# Remodelling a nanobody interface on a peptidoglycan-associated outer membrane protein

The target is an outer membrane protein and related peptidoglycan-associated (lipo)protein from Pseudomonadota.

Target sequence: MITVHFSADALFGFDQATLRPEAIRELDDFLNQIRNTQFERIRVVGHTDRLGSEAYNLDLSQRRAQAVSAYLVRGGVPATSVSSTGAGESSPVTAPGDCRGNRATPSLIACLQPDRRVEVEVEARRLAAP

Starting nanobody, numbered sequentially along the chain: EVQLVESGGGLVQAGGSLGLSCSASGLTISDYSMGWYRQAPGKQREFVARIFSGSMRAYADTVKGRFTISRDNAKNTVYLQMNSLKPEDTAVYYCSSQYGNSRRYWGQGTLVTVSS

Predicted complex (target, then binder):
Amino acid sequence: MITVHFSADALFGFDQATLRPEAIRELDDFLNQIRNTQFERIRVVGHTDRLGSEAYNLDLSQRRAQAVSAYLVRGGVPATSVSSTGAGESSPVTAPGDCRGNRATPSLIACLQPDRRVEVEVEARRLAAP
Amino acid sequence: EVQLVESGGGLVQAGGSLGLSCSASGLTISDYSMGWYRQAPGKQREFVARIFSGSMRAYADTVKGRFTISRDNAKNTVYLQMNSLKPEDTAVYYCSSQYGNSRRYWGQGTLVTVSS
Repeated sequence: MITVHFSADALFGFDQATLRPEAIRELDDFLNQIRNTQFERIRVVGHTDRLGSEAYNLDLSQRRAQAVSAYLVRGGVPATSVSSTGAGESSPVTAPGDCRGNRATPSLIACLQPDRRVEVEVEARRLAAP
Repeated sequence: EVQLVESGGGLVQAGGSLGLSCSASGLTISDYSMGWYRQAPGKQREFVARIFSGSMRAYADTVKGRFTISRDNAKNTVYLQMNSLKPEDTAVYYCSSQYGNSRRYWGQGTLVTVSS
């Protein structure tokens, strides 16, 4: 299984779940990478940083995952092979202590950028390395 | 001539962290897909992580959540931050570059040993 990360900032506007025009280039590149892969399942998982309420972040991450999965299906991935879910802020990639503070200052927002992402998990019958 | 030189390997205790670097010459990494692969003794070389020109990053399931690939285009250098290391991460780590679907270039590797 291979996990692909996209920056949520690259795919969406601030607090939005509508794919930016620039996201099309990134998602088309992903579709090209998997075109020759015999995959069984693709799971799209949305993630946020810890700023904002847990309920808000869970909803935003779910809507973002849904937008990405819908794009993949329109791009030829069988709908029965794709699922989407939101993880909200529950799975950060930034370490505890790396980004200190609770105020949404520009510096804290920039520090937490790696947590704002969409992960696409690809389960293949025969795994082709990228 | 393209040259990829890995550094940062060494001996580390299980649970520890280690950062690898790959310095490139003869190519501009911002134009390339850059990756890390590893080979343990007696095993085939396996994919670890790859960074593409945009925000897309790919990781093998065995390293997801523990390893982070990044790049610094100004230094023409790719990094692999390895956290929560396990003995099964012991391998020679190779940097790789690829332009589109062209032939891949490889570094000579750096050894990472994780002791229990």

All structures and binding effects described here were computed; none was measured.

## The third loop at the target's C-terminal tail

The first mutant combined Gln98Glu, Asn101Gly and Arg104Leu, all in CDR3, and was a poorer predicted binder than the starting design. Arg104 had used its side chain to hydrogen-bond to the backbone of the target's Pro130, and had also packed against that residue. Gln98 and Asn101 had made no steady contact. The mutant's own contacts could not be placed reliably, but leucine has no polar side-chain group to replace arginine's hydrogen bond, which may have contributed. The starting design remained the current lead.

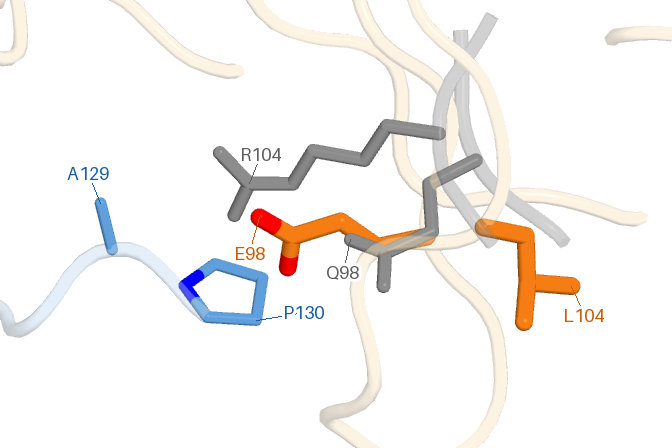
Close-up of Arg104Leu and Gln98Glu beside target residues Ala129 and Pro130, with old side chains in gray, new ones in orange and the target's residues in blue. Throughout, dashed lines are the polar contacts of just the one model drawn; the text counts only contacts that most of the models share.

## The second loop along the target's N-terminal strand

The next mutant paired Tyr59Asp in CDR2 with Arg104Lys in CDR3, and computed binding was essentially unchanged. Tyr59 had packed on the target's His5 and paired backbone to backbone with Thr3. Asp59 kept the backbone pairing and replaced the packing with a hydrogen bond to His5, while Lys104 made only slight contact with Pro130. The new polar contact may have offset what was lost. Neither edit was carried forward.

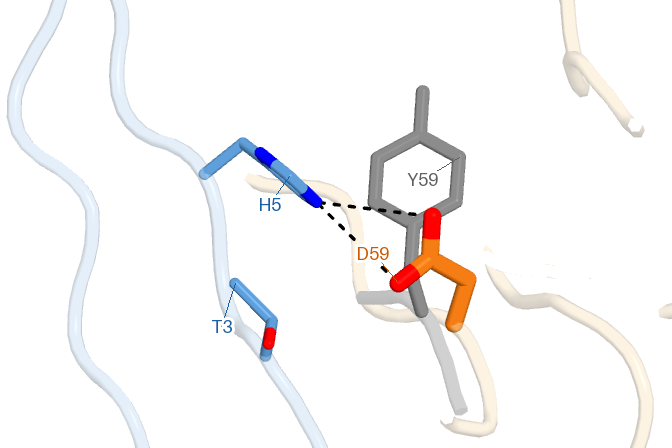
Close-up of Tyr59Asp with target residues Thr3 and His5.

Gly54Glu, Arg57Gln and Tyr59Phe, all in CDR2, were then tried together, and computed binding went down sharply. In the current lead, Gly54 lay lightly against the target's Glu26, Arg57 paired with His5 through backbone atoms alone, and Tyr59 made the contacts already described. No dependable arrangement was predicted for the new residues. One likely problem is that Glu54 placed a negative charge near Glu26, which is also negative. The lead was kept.

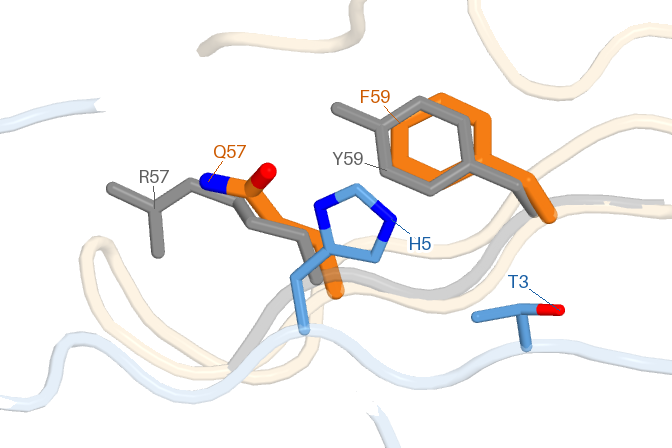
Close-up of Tyr59Phe and Arg57Gln with target residues Thr3 and His5.

The mutant carrying Met56Tyr and Tyr59Trp was predicted to destabilize the complex strongly. Met56 had packed among the target's Val4, Phe6, Asp29 and Phe30, between strand and helix, while its backbone hydrogen-bonded to Glu26. The replacement contacts were not resolved with confidence. Tyrosine is bulkier and more rigid than methionine, so it may have fitted poorly there, although the edit at position 59 could have contributed. The lead did not change.

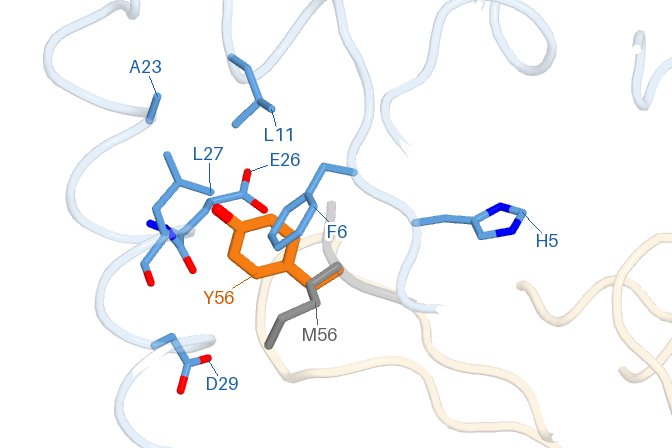
Close-up of Met56Tyr, laid onto the earlier design's pose, with target residues His5, Phe6, Leu11, Ala23, Glu26, Leu27 and Asp29.

Ala58Thr and Tyr59His followed, and this mutant was a far poorer predicted binder. Ala58 had made only light contact with the target's Ile2, Thr3 and Val4; its neighbour Tyr59 had packed on His5. The new contacts were too uncertain to read. Threonine's hydroxyl may have been unwelcome beside the nonpolar Ile2 and Val4, but the two edits cannot be separated. Both were dropped.

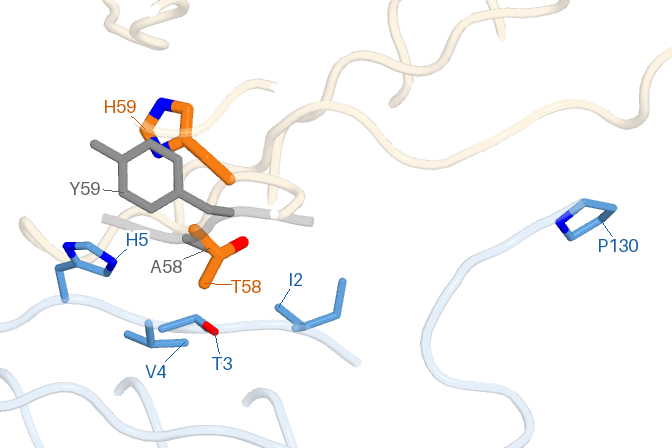
Close-up of Tyr59His and Ala58Thr with target residues Ile2, Thr3, Val4, His5 and Pro130.

With Arg57Lys in CDR2 and Tyr99Leu in CDR3, computed binding went down. Arg57 had met His5 only through its backbone, and Tyr99 had made no steady contact with the target. Lysine preserved the positive charge at position 57, so the known contacts do not explain the loss, and the mutant's own were not predicted reliably. The starting design was still the current lead.

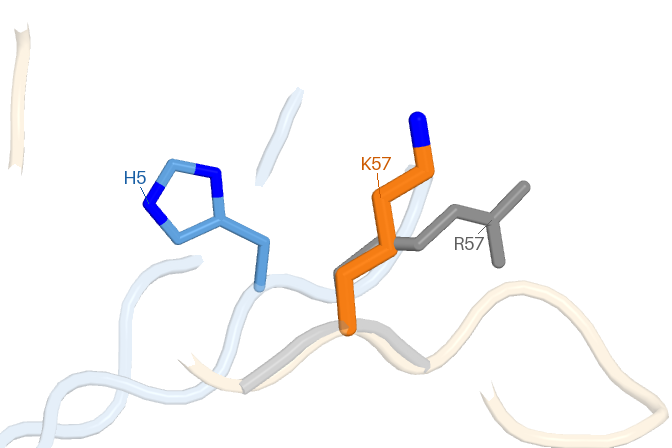
Close-up of Arg57Lys with target residue His5.

## The second loop between strand and helix

Phe52Trp and Ala58Met, both in CDR2, were made together, and the mutant was a better predicted binder. Phe52 had packed on the target's Gln33; Trp52 packed on both Gln33 and Asp29, along the same helix. Where Ala58 had made only light contact, Met58 packed on Ile2, Val4, Gln33 and Pro130. The larger nonpolar surfaces probably helped, even though framework residue Lys64 lost its salt bridge with Glu119. Both edits were carried forward, giving a new current lead with Trp52 and Met58.

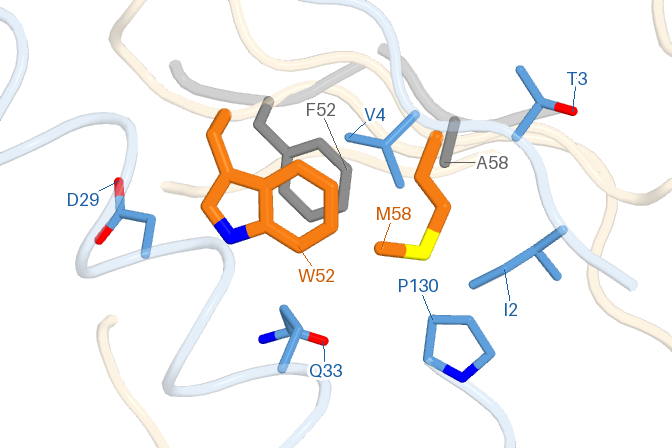
Close-up of Ala58Met and Phe52Trp with target residues Ile2, Thr3, Val4, Asp29, Gln33 and Pro130.

On this lead, Arg50Glu, Ser55Lys and Arg57Gln were combined, and the mutant was predicted to destabilize the complex strongly. Arg50 had made slight contact with Pro130. The side chain of Ser55 had hydrogen-bonded to Glu26 and to the backbone of Ser7, and its backbone had bonded to Glu26 as well. Lysine is much larger than serine and may not have fitted in its place, despite a charge opposite to that of Glu26. The mutant's contacts remained unclear, and the lead stood.

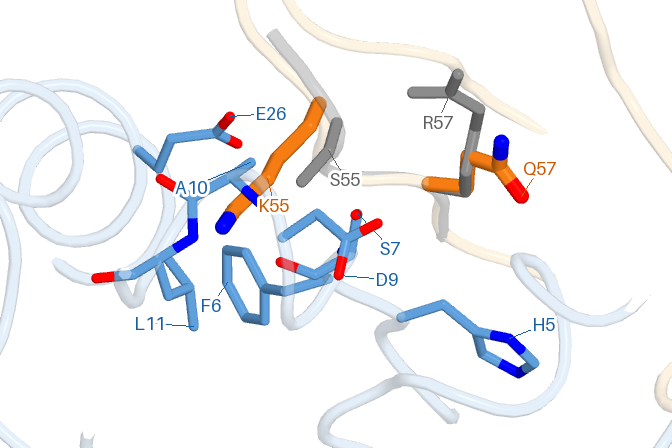
Close-up of Ser55Lys and Arg57Gln, laid onto the earlier design's pose, with target residues His5, Phe6, Ser7, Asp9, Ala10, Leu11 and Glu26.

Arg57Ile and Arg104Lys were tested next, and the result was a poorer predicted binder. Here the new contacts could be read, and they matched the old ones: Ile57 kept the backbone pairing with His5, and Lys104 kept the side-chain hydrogen bond to the backbone of Pro130. The contacts therefore do not explain the drop. The lead retained arginine at both positions.

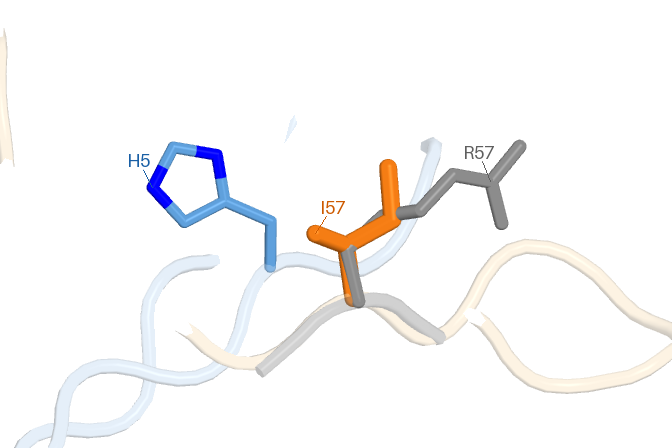
Close-up of Arg57Ile with target residue His5.

Ser53Val, Gly54Ala and Arg104Ser were introduced together, and computed binding went down sharply. Ser53 and Gly54 had lain lightly against the target's Arg25 and Glu26, while Arg104 had held the backbone of Pro130. Serine is polar but far shorter than arginine, so it may not have reached that partner. With no trustworthy placement of the new residues, the shares of the three edits remain unknown. None was kept.

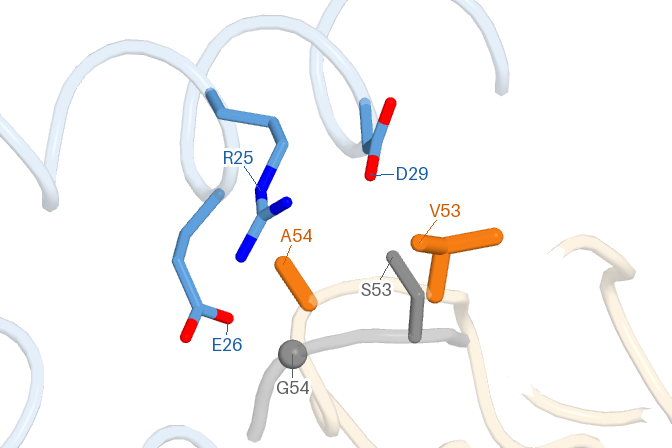
Close-up of Gly54Ala and Ser53Val, laid onto the earlier design's pose, with target residues Arg25, Glu26 and Asp29.

Another mutant carried Trp52Phe, Met58Ala and Arg104Leu, and was a far poorer predicted binder. Phe52 lost the packing on Asp29, and Ala58 fell back to light contact with the strand. Leu104 packed on Ala129 and Pro130 but no longer hydrogen-bonded. Elsewhere on the binder, Tyr37 lost a hydrogen bond to the backbone of Pro130, Phe47 packed on Ile2 instead of Pro130, and Lys64 regained its salt bridge with Glu119. The lost nonpolar surface at positions 52 and 58 probably outweighed these gains. The lead was unchanged.

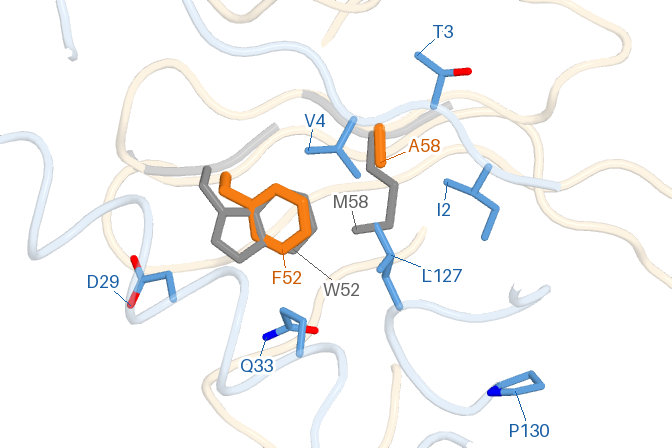
Close-up of Met58Ala and Trp52Phe with target residues Ile2, Thr3, Val4, Asp29, Gln33, Leu127 and Pro130.

Met56Tyr and Met58Thr replaced both methionines of CDR2, and the mutant was predicted to destabilize the complex strongly. Met56 had packed on Val4, Phe6, Asp29 and Phe30, and Met58 on Ile2, Val4, Gln33 and Pro130. Both edits put a hydroxyl group into largely nonpolar surroundings, a plausible cause, though no firm contacts were predicted for either new residue. Both methionines stayed in the lead.

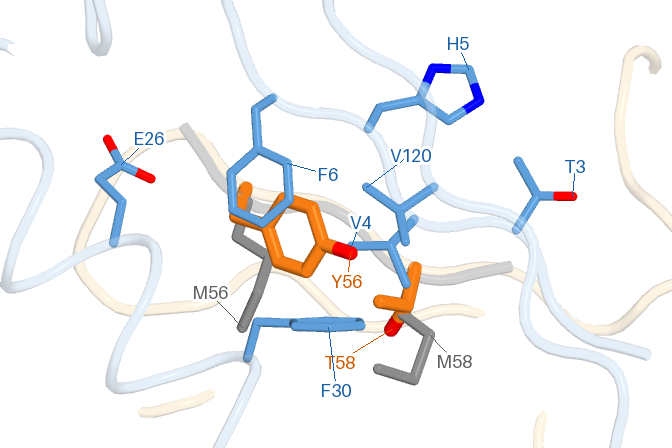
Close-up of Met56Tyr and Met58Thr, laid onto the earlier design's pose, with target residues Thr3, Val4, His5, Phe6, Glu26, Phe30 and Val120.

## The target's helix and C-terminal tail

Trp52Tyr and Arg104Phe were paired, and computed binding went down. Tyr52 hydrogen-bonded to Gln33 but gave up tryptophan's packing on Asp29 and Gln33. Phe104 packed on Pro130 without arginine's hydrogen bond, and Tyr37, Phe47 and Met58 all lost contacts with Pro130. One new polar contact may not have repaid those losses. The lead kept Trp52 and Arg104.

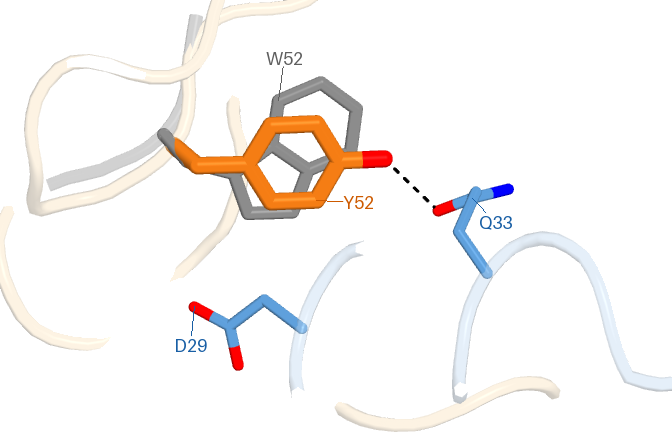
Close-up of Trp52Tyr with target residues Asp29 and Gln33.

Arg50Lys, Tyr59Phe and Arg104Lys came together in a mutant that was a better predicted binder. Arg50 had only grazed Pro130, whereas Lys50 hydrogen-bonded to Gln33. Phe59 kept both the packing on His5 and the backbone pairing with Thr3, and Lys104 kept its bond to the backbone of Pro130. The added hydrogen bond may account for the gain, but no edit was tested alone. All three joined Trp52 and Met58 in the current lead.

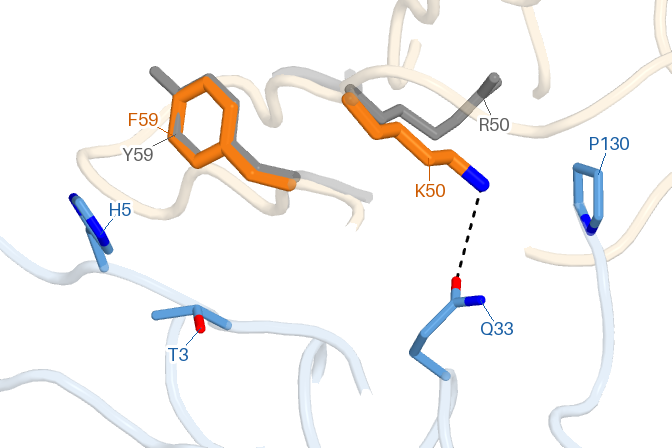
Close-up of Tyr59Phe and Arg50Lys with target residues Thr3, His5, Gln33 and Pro130.

Ser55Asp and Lys104Leu were then made on this lead, and computed binding went down sharply. Ser55 had bonded to Glu26 and Ser7, and Lys104 to the backbone of Pro130. Asp55 brought a negative charge towards Glu26, so repulsion is a reasonable suspicion, but the new contacts were not confidently predicted and Leu104 may share the blame. The lead was retained.

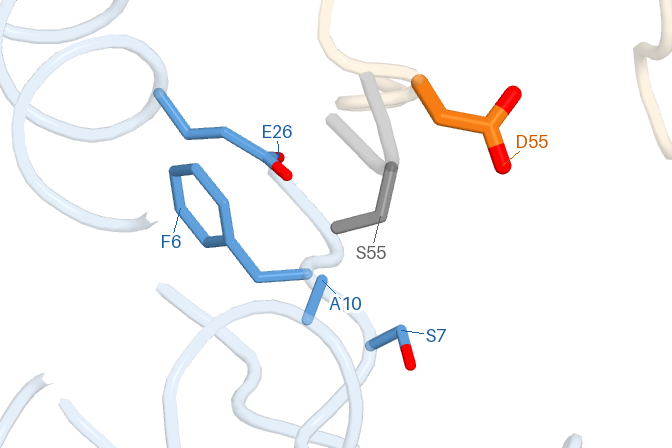
Close-up of Ser55Asp, laid onto the earlier design's pose, with target residues Phe6, Ser7, Ala10 and Glu26.

Lys50Leu, Gly54Glu and Asn101Gly formed the following mutant, a far poorer predicted binder. In the lead, Lys50 had hydrogen-bonded to Gln33 and Asn101 to Asn32, both on the target's helix. Neither leucine nor glycine has a polar side chain to restore those bonds, which may explain part of the loss. The mutant's contacts were not reliably resolved, and none of its edits was adopted.

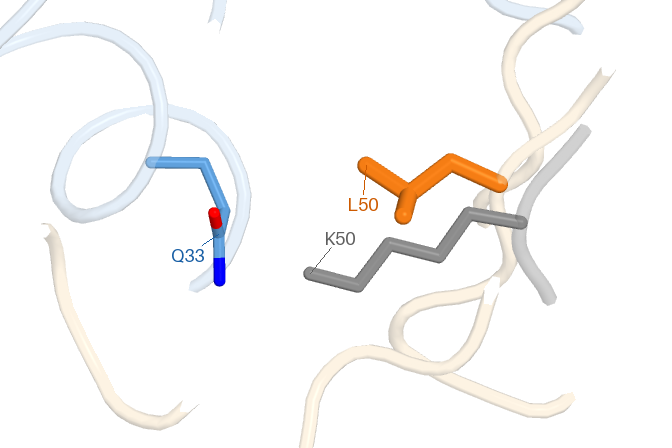
Close-up of Lys50Leu with target residue Gln33.

## The complete interface

The overall best design carried Arg50Lys, Phe52Trp, Ala58Met, Tyr59Phe and Arg104Lys. It was a far better predicted binder than the starting nanobody, with moderate confidence in its modelled interface.

Best design: EVQLVESGGGLVQAGGSLGLSCSASGLTISDYSMGWYRQAPGKQREFVAKIWSGSMRMFADTVKGRFTISRDNAKNTVYLQMNSLKPEDTAVYYCSSQYGNSRKYWGQGTLVTVSS

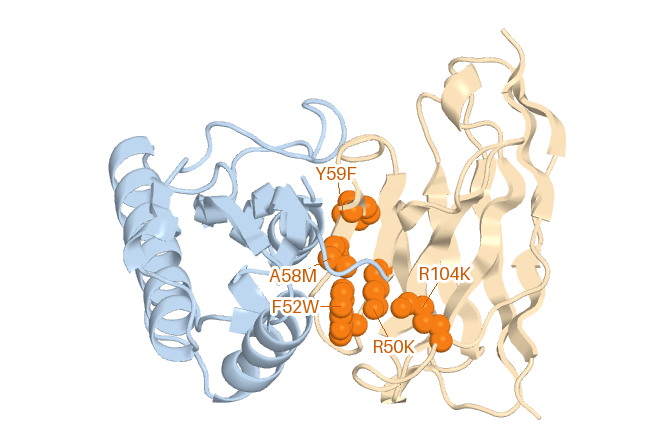
The whole final complex, with the target in pale blue, the binder in pale orange and the side chains that differ from the start as orange spheres.

## What this target wants from a binder

The predictions favored a CDR2 that fills the space between the target's N-terminal strand and its helix. Positions 52, 56 and 58 carried much of the packing. Tryptophan at 52 and methionine at 58 arrived together in a better design, and mutants that replaced them fared worse. Methionine was also favored at 56, where tyrosine appeared in two much poorer mutants.

Around this core, small or polar residues were favored. Ser55 suited Glu26 and Ser7; lysine and aspartate there both accompanied large losses. Gly54 was best left alone, and adding a negative charge near Glu26 looks unwise. Lysine at 50 and asparagine at 101 offered hydrogen bonds to the helix.

At 104, a long, basic side chain able to reach the backbone of Pro130 was favored; leucine, serine and phenylalanine appeared only in poorer mutants. Position 59 is less clear: phenylalanine appeared in both a much poorer and a better mutant, and aspartate in a neutral one. Arginine at 57 was best retained, though its contacts do not show why. Because every mutant combined edits, these remain preferences to test one at a time.